# Shaping a minibinder against a STAS/SEC14 domain

The surface this binder covers is mostly helical, with a few loops at its margins. It belongs to a STAS/SEC14 domain-containing protein from Gammaproteobacteria. Every structure here is computed, and each effect on binding comes from a calculation on the interface rather than from an experiment.

Target sequence: MLRIAPFKSDAEHVVPLEVDGEIGAQDFSNIVSTIEKRLEQHDTLRLYVEIKSLGGMSASTVFSELKDSIKHWDRFDKLAVVTDVEGVRTATTVIDKLAPKLECKTYRFDERESARQWVTA

Starting minibinder, 70 residues: MSEEMKKLKEYLIKLAGSSGDAYDPDFIEQVEKWGDLIDKEAKDEEDRERLYKEFEKTMDRVEEAFKKNQ

Here is the predicted structure of the unmutated complex.
Amino acid sequence: MLRIAPFKSDAEHVVPLEVDGEIGAQDFSNIVSTIEKRLEQHDTLRLYVEIKSLGGMSASTVFSELKDSIKHWDRFDKLAVVTDVEGVRTATTVIDKLAPKLECKTYRFDERESARQWVTA
Amino acid sequence: MSEEMKKLKEYLIKLAGSSGDAYDPDFIEQVEKWGDLIDKEAKDEEDRERLYKEFEKTMDRVEEAFKKNQ
């Protein structure tokens, strides 16, 4: 399941997401629609994503589907990924090292406050 | 670090040298497999952190290999 999560900050340019298990087609559609609406209101967005589990989905598949679905990746400047799933952490690290315009950082769940501070800074 | 991880490290460095796309799904899939091996092989939390640091060092080399072929 993928949904808009509660977020401690009133930062409207940060889209807070929670992933807990397999992501369905309706979940992808809802998030894409939300992102597109936020881009009407803001020149750039940031993503804050808590991932508890992907339910057997691969991180590479999720990134590929998001890359194909989101048409304006140049309008995102920060991605914070909170997870203890190591495959997600390594995938995020490679995207950060190789993608010059999007800053990506991973945090463990016991570091969530640091992730929230970084993504709103 | 296991022999499987060592082979994957060498393979990733070769792929970085031949890839022109930072978002290549095949490359990301191999990096994810490394993370999956850390989850599978780590004996405790300290071992997990050690293996992840070895991954990060390898990614510095991968980044250098990628830039040399740009």

One target helix presents E86, T90, V94, I95, K97 and L98, and another presents A59, S60 and K67. The binder meets them with a loop and its helices 2 and 3. Substitutions always refer to the binder, and each round is compared with the incumbent, the best design so far.

## Helices 2 and 3 across the site

Round 1 makes A22K + I28W + R48K + F55N, and predicted affinity decreases. In the incumbent, binder A22 rests on target L98, I28 on target S60 and F55 on target T90 and T93, while R48 forms a salt bridge with target E86. The variant has no reliable pose, so lost packing or tryptophan's bulk can only be suspected.

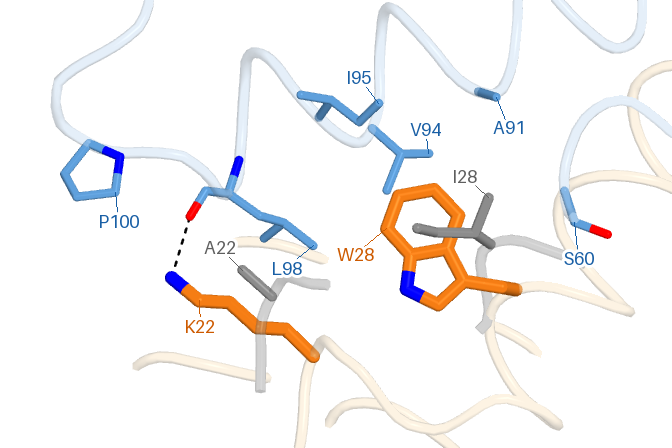
I28W and A22K near target S60, V94, I95 and L98, with old side chains gray, new ones orange and target residues blue. These views use one predicted model apiece and draw its polar contacts as dashes; the text goes by what most predictions agree on, which may be fewer bonds.

With E32Q + I38F + E49L + E56F, round 2 is predicted to bind worse. Binder E32 normally accepts hydrogen bonds from the backbone of target A59 and S60, a job that suits a carboxylate better than an amide. That may matter, but the variant cannot be placed confidently and the other substitutions could be responsible.

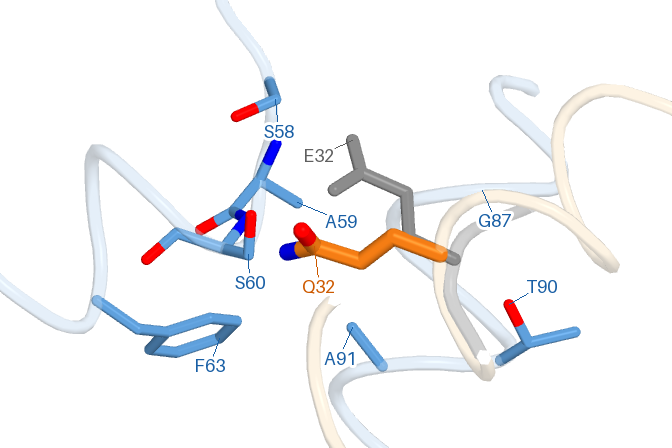
E32Q, laid onto the earlier pose, beside target S58, A59 and S60.

Round 3, E45R + E49L + D60E, leaves predicted binding about the same. Binder position 45 changes salt-bridge partner from target R108 to target D110, binder E60 lacks the bridge D60 made to target K97, and binder L49 makes no lasting contact. These exposed charge pairs seem to matter little, unless their effects cancel. The incumbent stays.

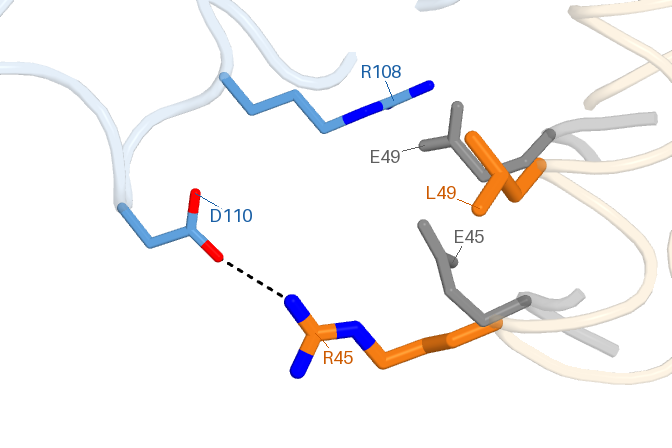
E45R and E49L with target R108 and D110.

Predicted binding is weaker in round 4, with E29F + E32Q + L37M + Y52K. Besides altering E32 again, it removes binder Y52, which lies against target R89 and T90 and hydrogen-bonds to target T93. Lysine would bring a positive charge near that arginine, though no dependable pose is available to check this.

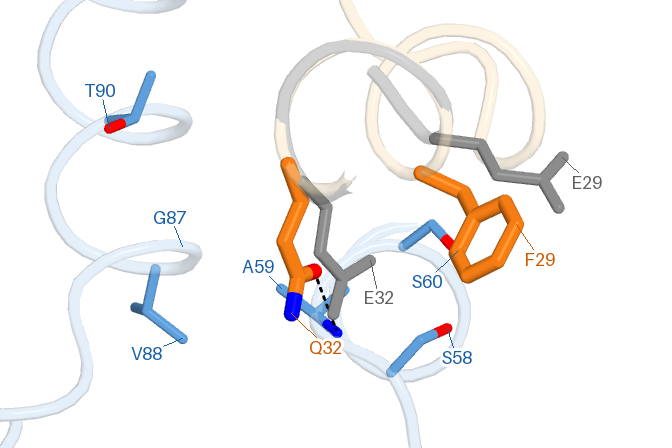
E32Q and E29F near target S58, A59, S60 and G87.

## Helix 2 and the loop before it

Round 5 tries F27L alone, and predicted affinity increases greatly. Binder F27 sat against target V94, whereas the leucine only grazes target L98. The gains lie elsewhere: binder Y23 and I28 both reach target I95, although binder E45 loses its bridge to target R108. The smaller side chain probably lets its neighbours settle onto the hydrophobic surface. This variant becomes the incumbent.

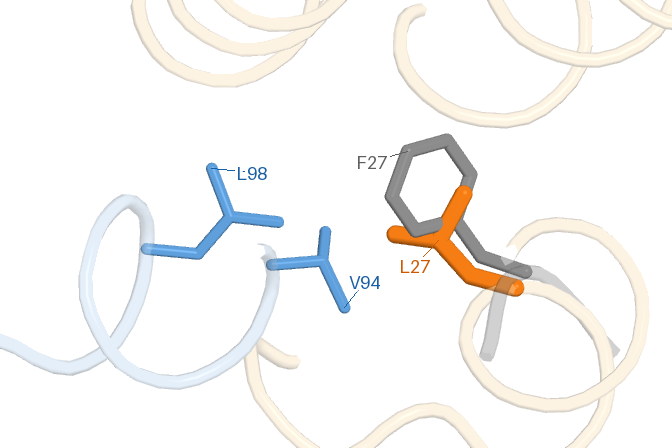
F27L beside target V94 and L98.

P25D + L27R + I28L + E63V, in round 6, is predicted to bind worse. Binder D25 gains a hydrogen bond to target S64, L28 spreads over target A91 and V94, and V63 adds target K97. Binder R27, however, has no steady partner. A charge beside a hydrophobic patch, or the loss of proline, may outweigh the added contacts.

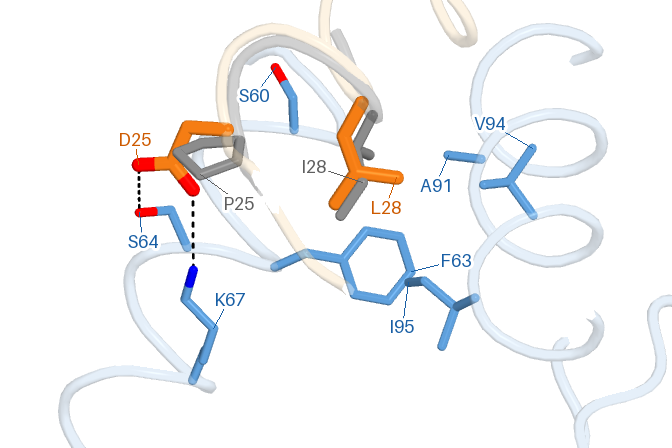
I28L and P25D near target S60, S64, A91, V94 and I95.

In round 7, P25K alone makes predicted binding much weaker. Binder P25 hardly meets target S60, and the variant has no trustworthy pose, so contacts do not explain the loss. Proline's rigid ring may help set the start of helix 2.

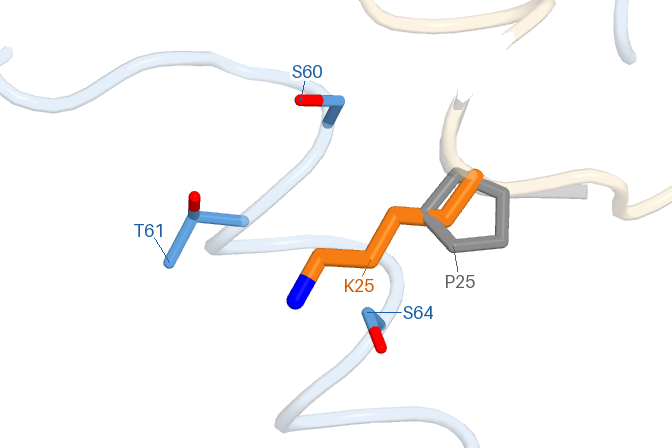
P25K, laid onto the earlier pose, near target S60, T61 and S64.

Round 8 brings Y23L + V31A + D39N + F66M, and predicted affinity decreases. Binder L23 trades target K67 for target F63 and A99, A31 keeps its backbone hydrogen bond to target T90 with less packing, and M66 stays on target L98. Binder N39 lacks the hydrogen bond D39 made to the backbone of target E86, and binder R48 loses its bridge to that residue. A looser hold on it is one possible cause.

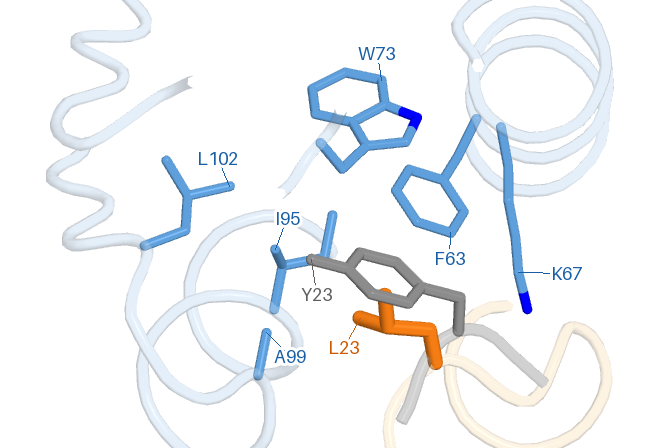
Y23L among target F63, K67, I95 and A99.

## Along the target helix from E86 to L98

Round 9, A22M + V31L + F55L + E63R, is predicted to bind far worse. Binder V31 lies close against target T90 and V94, where leucine may not fit, and binder F55 covers target T90 and T93 with a ring that leucine cannot match. With the pose uncertain, both explanations remain guesses.

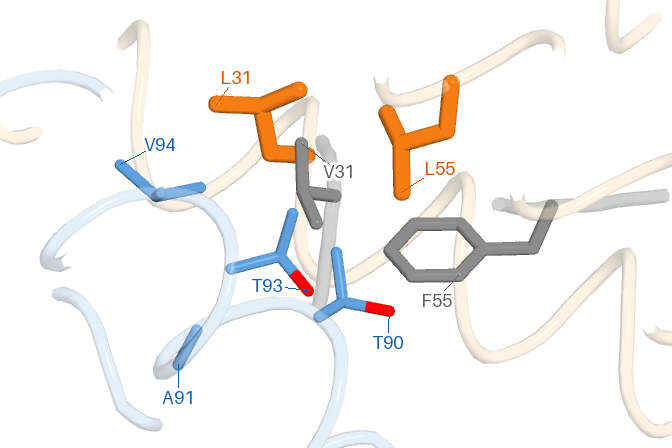
V31L and F55L around target T90, T93 and V94.

With G35N + D39Q + F55T + F66M in round 10, predicted affinity decreases sharply. Binder G35 skims target E86, G87 and T90, so a side chain there may be crowded. The D39 carboxylate and F55 ring also go, and no convincing complex emerges to separate these effects.

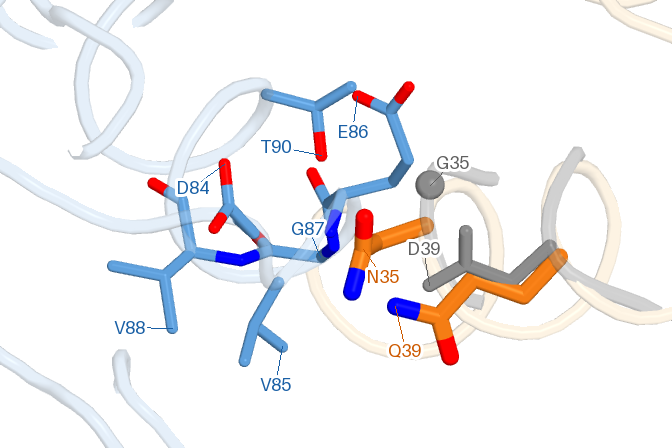
G35N and D39Q, laid onto the earlier pose, near target E86, G87 and T90.

Predicted binding is much weaker for round 11's Y23V + E29Q + M59K + E63L. Binder V23 shifts from target K67 and I95 to target K97 and L98, while binder K59 leaves target V94 and K97 for T93. Binder I28 loses target I95, and Y52 its hydrogen bond to target T93. Despite new hydrogen bonds elsewhere, the binder appears to slip off its hydrophobic seat.

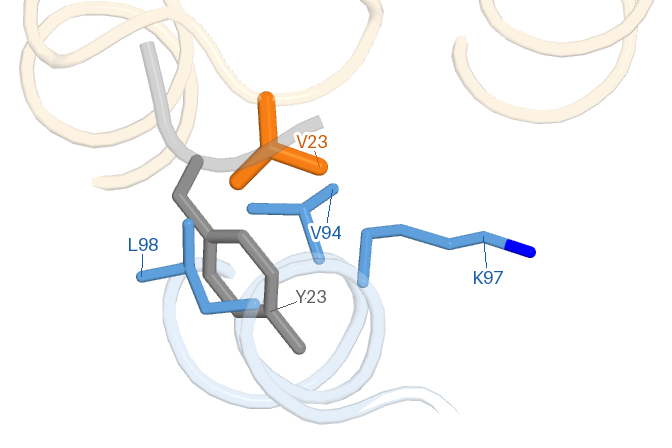
Y23V near target V94, K97 and L98, with the old binder laid onto the new pose.

Round 12 makes I38V + Y52R + F66V and is predicted to bind much worse. Binder V38 touches target E86 and V66 still meets target L98. Binder R52, though, gives up the tyrosine's contacts with target T90 and T93 and lies near target R89 and R108. Repulsion is a likely contributor, as may be binder I28's loss of target I95.

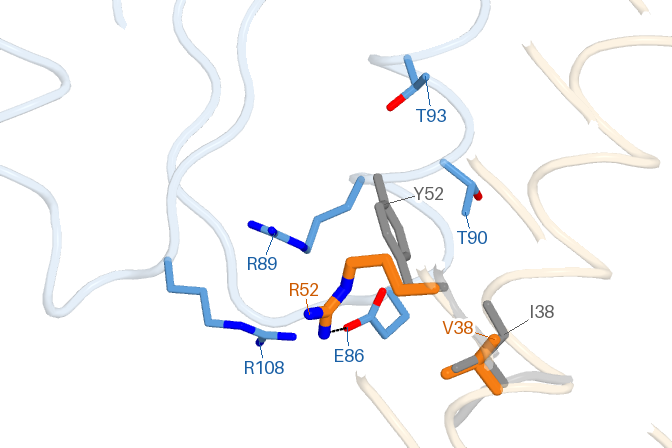
Y52R and I38V with target E86, R89, T90, T93 and R108.

## The binder loop and its neighbours

Round 13, A22V + Y23N + F66W, brings a large decrease in predicted affinity. In the incumbent, binder A22 and F66 both touch target L98, and Y23 spans target K67 and I95. Small, polar asparagine is probably a poor stand-in for that ring, but the variant's placement is too uncertain to tell.

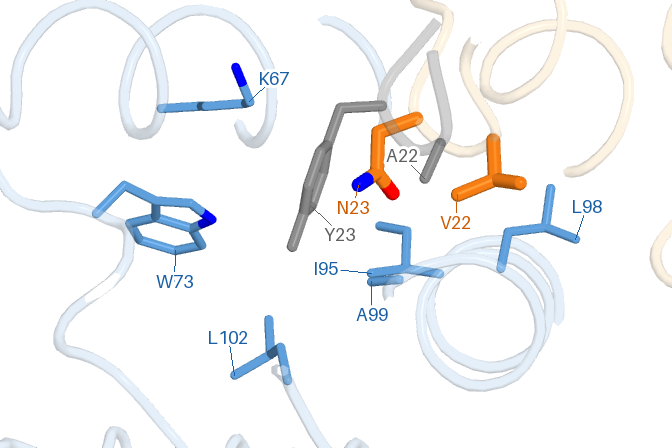
Y23N and A22V, laid onto the earlier pose, near target K67, I95, L98 and A99.

In round 14, A22P + I28L + E63A + F66K is predicted to bind better. Binder P22 keeps alanine's contacts with target L98 and A99 and may stiffen the loop. Binder L28 exchanges target I95 for V94, A63 draws back, and K66 still lies on target L98, which binder M59 now reaches too. The E45 bridge to target R108 returns. No single substitution can take the credit, and all pass into the new incumbent.

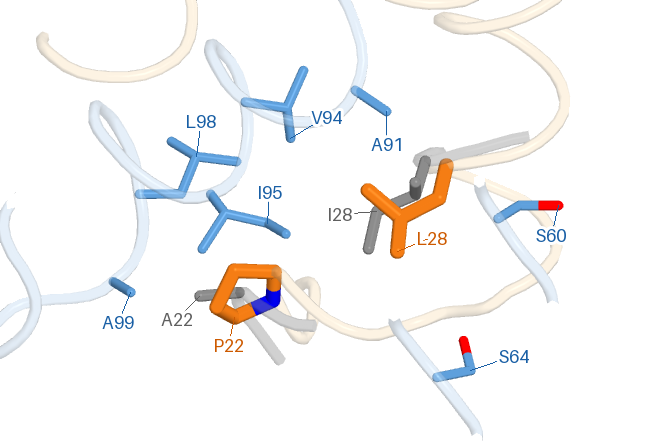
I28L and A22P with target S60, V94, I95, L98 and A99.

Round 15 tests Y23F alone, and predicted binding is weaker. In this incumbent, binder Y23 hydrogen-bonds to target W73 and touches target K67, I95 and A99. Phenylalanine keeps only K67 and I95. New salt bridges, from binder D21 to target K67 and binder E49 to target R108, apparently fail to make up for the hydroxyl.

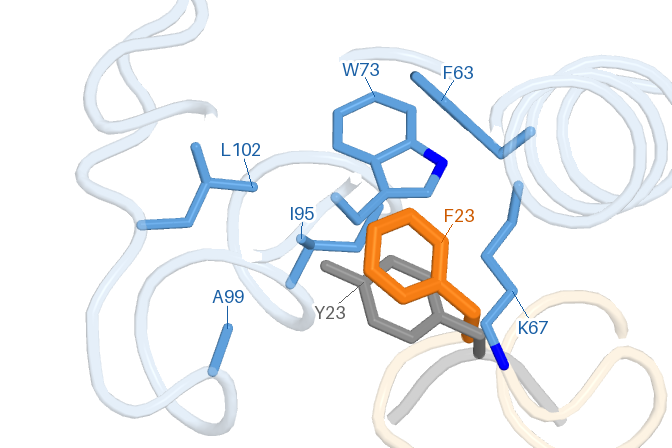
Y23F among target K67, W73, I95 and A99.

For P22K + Y23F + E45R, round 16, predicted affinity decreases steeply. Binder K22 leaves target L98 and A99, F23 retains only target W73 and A99, and R45 finds no partner. The loss exceeds that of Y23F alone and E45R belonged to a neutral round, which casts suspicion on lysine at binder position 22.

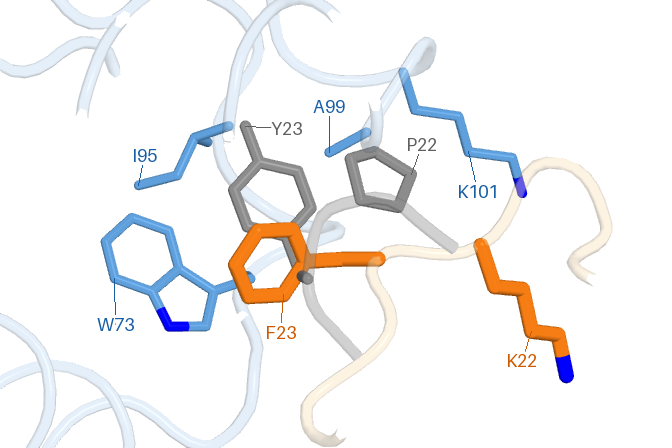
Y23F and P22K near target W73, I95, A99 and K101, with the old binder laid onto the new pose.

## Helix 2 and the hydrophobic patch

Round 17 combines P25L + L27F + E32M + D39N, and predicted binding is far weaker. It removes the proline, puts a ring back where binder L27 now touches target V94, and deletes carboxylates that hydrogen-bond to the target backbone at A59, S60 and E86. Any of these could contribute, and the pose is unresolved.

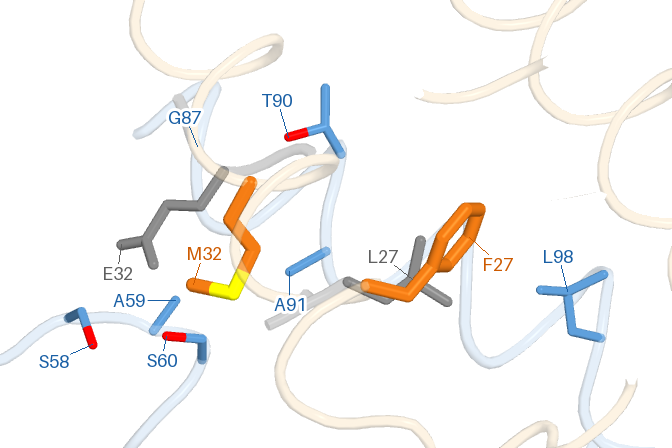
E32M and L27F, laid onto the earlier pose, near target A59, S60, G87 and L98.

With Y23F + V31A + E54L in round 18, predicted affinity increases. Binder F23 loses the hydrogen bond but stays against target K67, W73 and I95, and binder D21 bridges to target K67. Binder A31 sheds its packing on target A91 and V94 while keeping the backbone hydrogen bond to target T90, and L54 makes no stable contact. The contacts do not explain the gain. Since Y23F alone was unfavorable, V31A, E54L or the combination presumably supplies it. All three are carried forward.

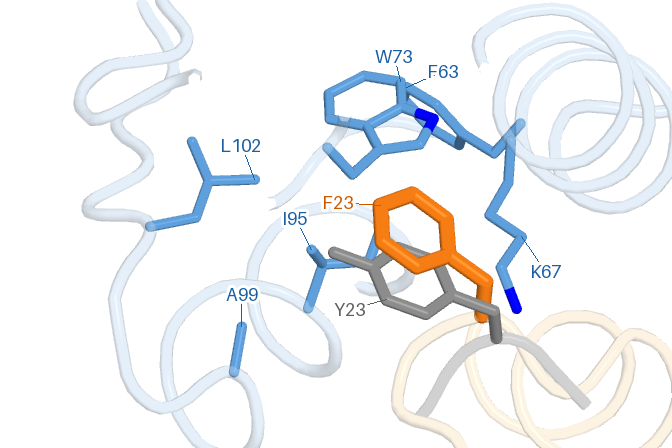
Y23F with target F63, K67, W73 and I95.

Round 19, L28N, is predicted to bind worse. Binder L28 covers target S60, A91, V94 and I95, whereas asparagine keeps only S60. A polar amide likely leaves the hydrophobic patch poorly covered, and the incumbent stands.

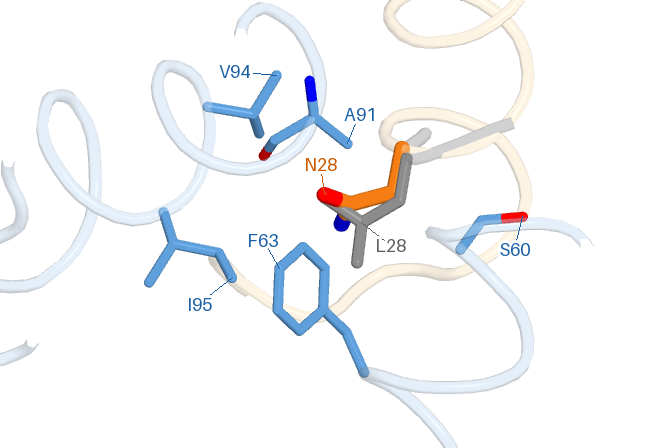
L28N near target S60, A91, V94 and I95.

## What the target asks of a binder

The best design comes from round 18 and carries A22P + Y23F + F27L + I28L + V31A + E54L + E63A + F66K. It is predicted to bind far better than the start, with a confidently modelled interface.

Final sequence: MSEEMKKLKEYLIKLAGSSGDPFDPDLLEQAEKWGDLIDKEAKDEEDRERLYKLFEKTMDRVAEAKKKNQ

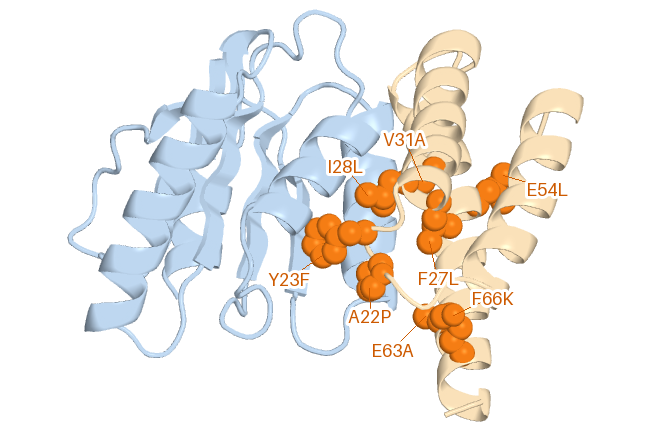
The whole final complex, with the target pale blue, the binder pale orange and side chains that differ from the start as orange spheres.

The predictions favor close, nonpolar coverage of target A91, V94, I95 and L98. On the binder, that means leucine rather than phenylalanine at 27, an aliphatic side chain at 28 and methionine at 59. The binder loop does best with proline or alanine at 22 and an aromatic ring at 23, where the choice of tyrosine or phenylalanine depends on context. Binder P25 is worth keeping despite its slight contact.

With evidence only from combined substitutions, the predictions also favor small residues at binder 31 and 35, Y52 and F55 over target T90 and T93, and the carboxylates of binder E32 and D39 against the target backbone. They argue against a polar residue at binder 28, lysine at 25, and probably a positive charge at 52 near target R89. Peripheral salt bridges come and go in both better and worse designs, making them a poor guide to predicted affinity.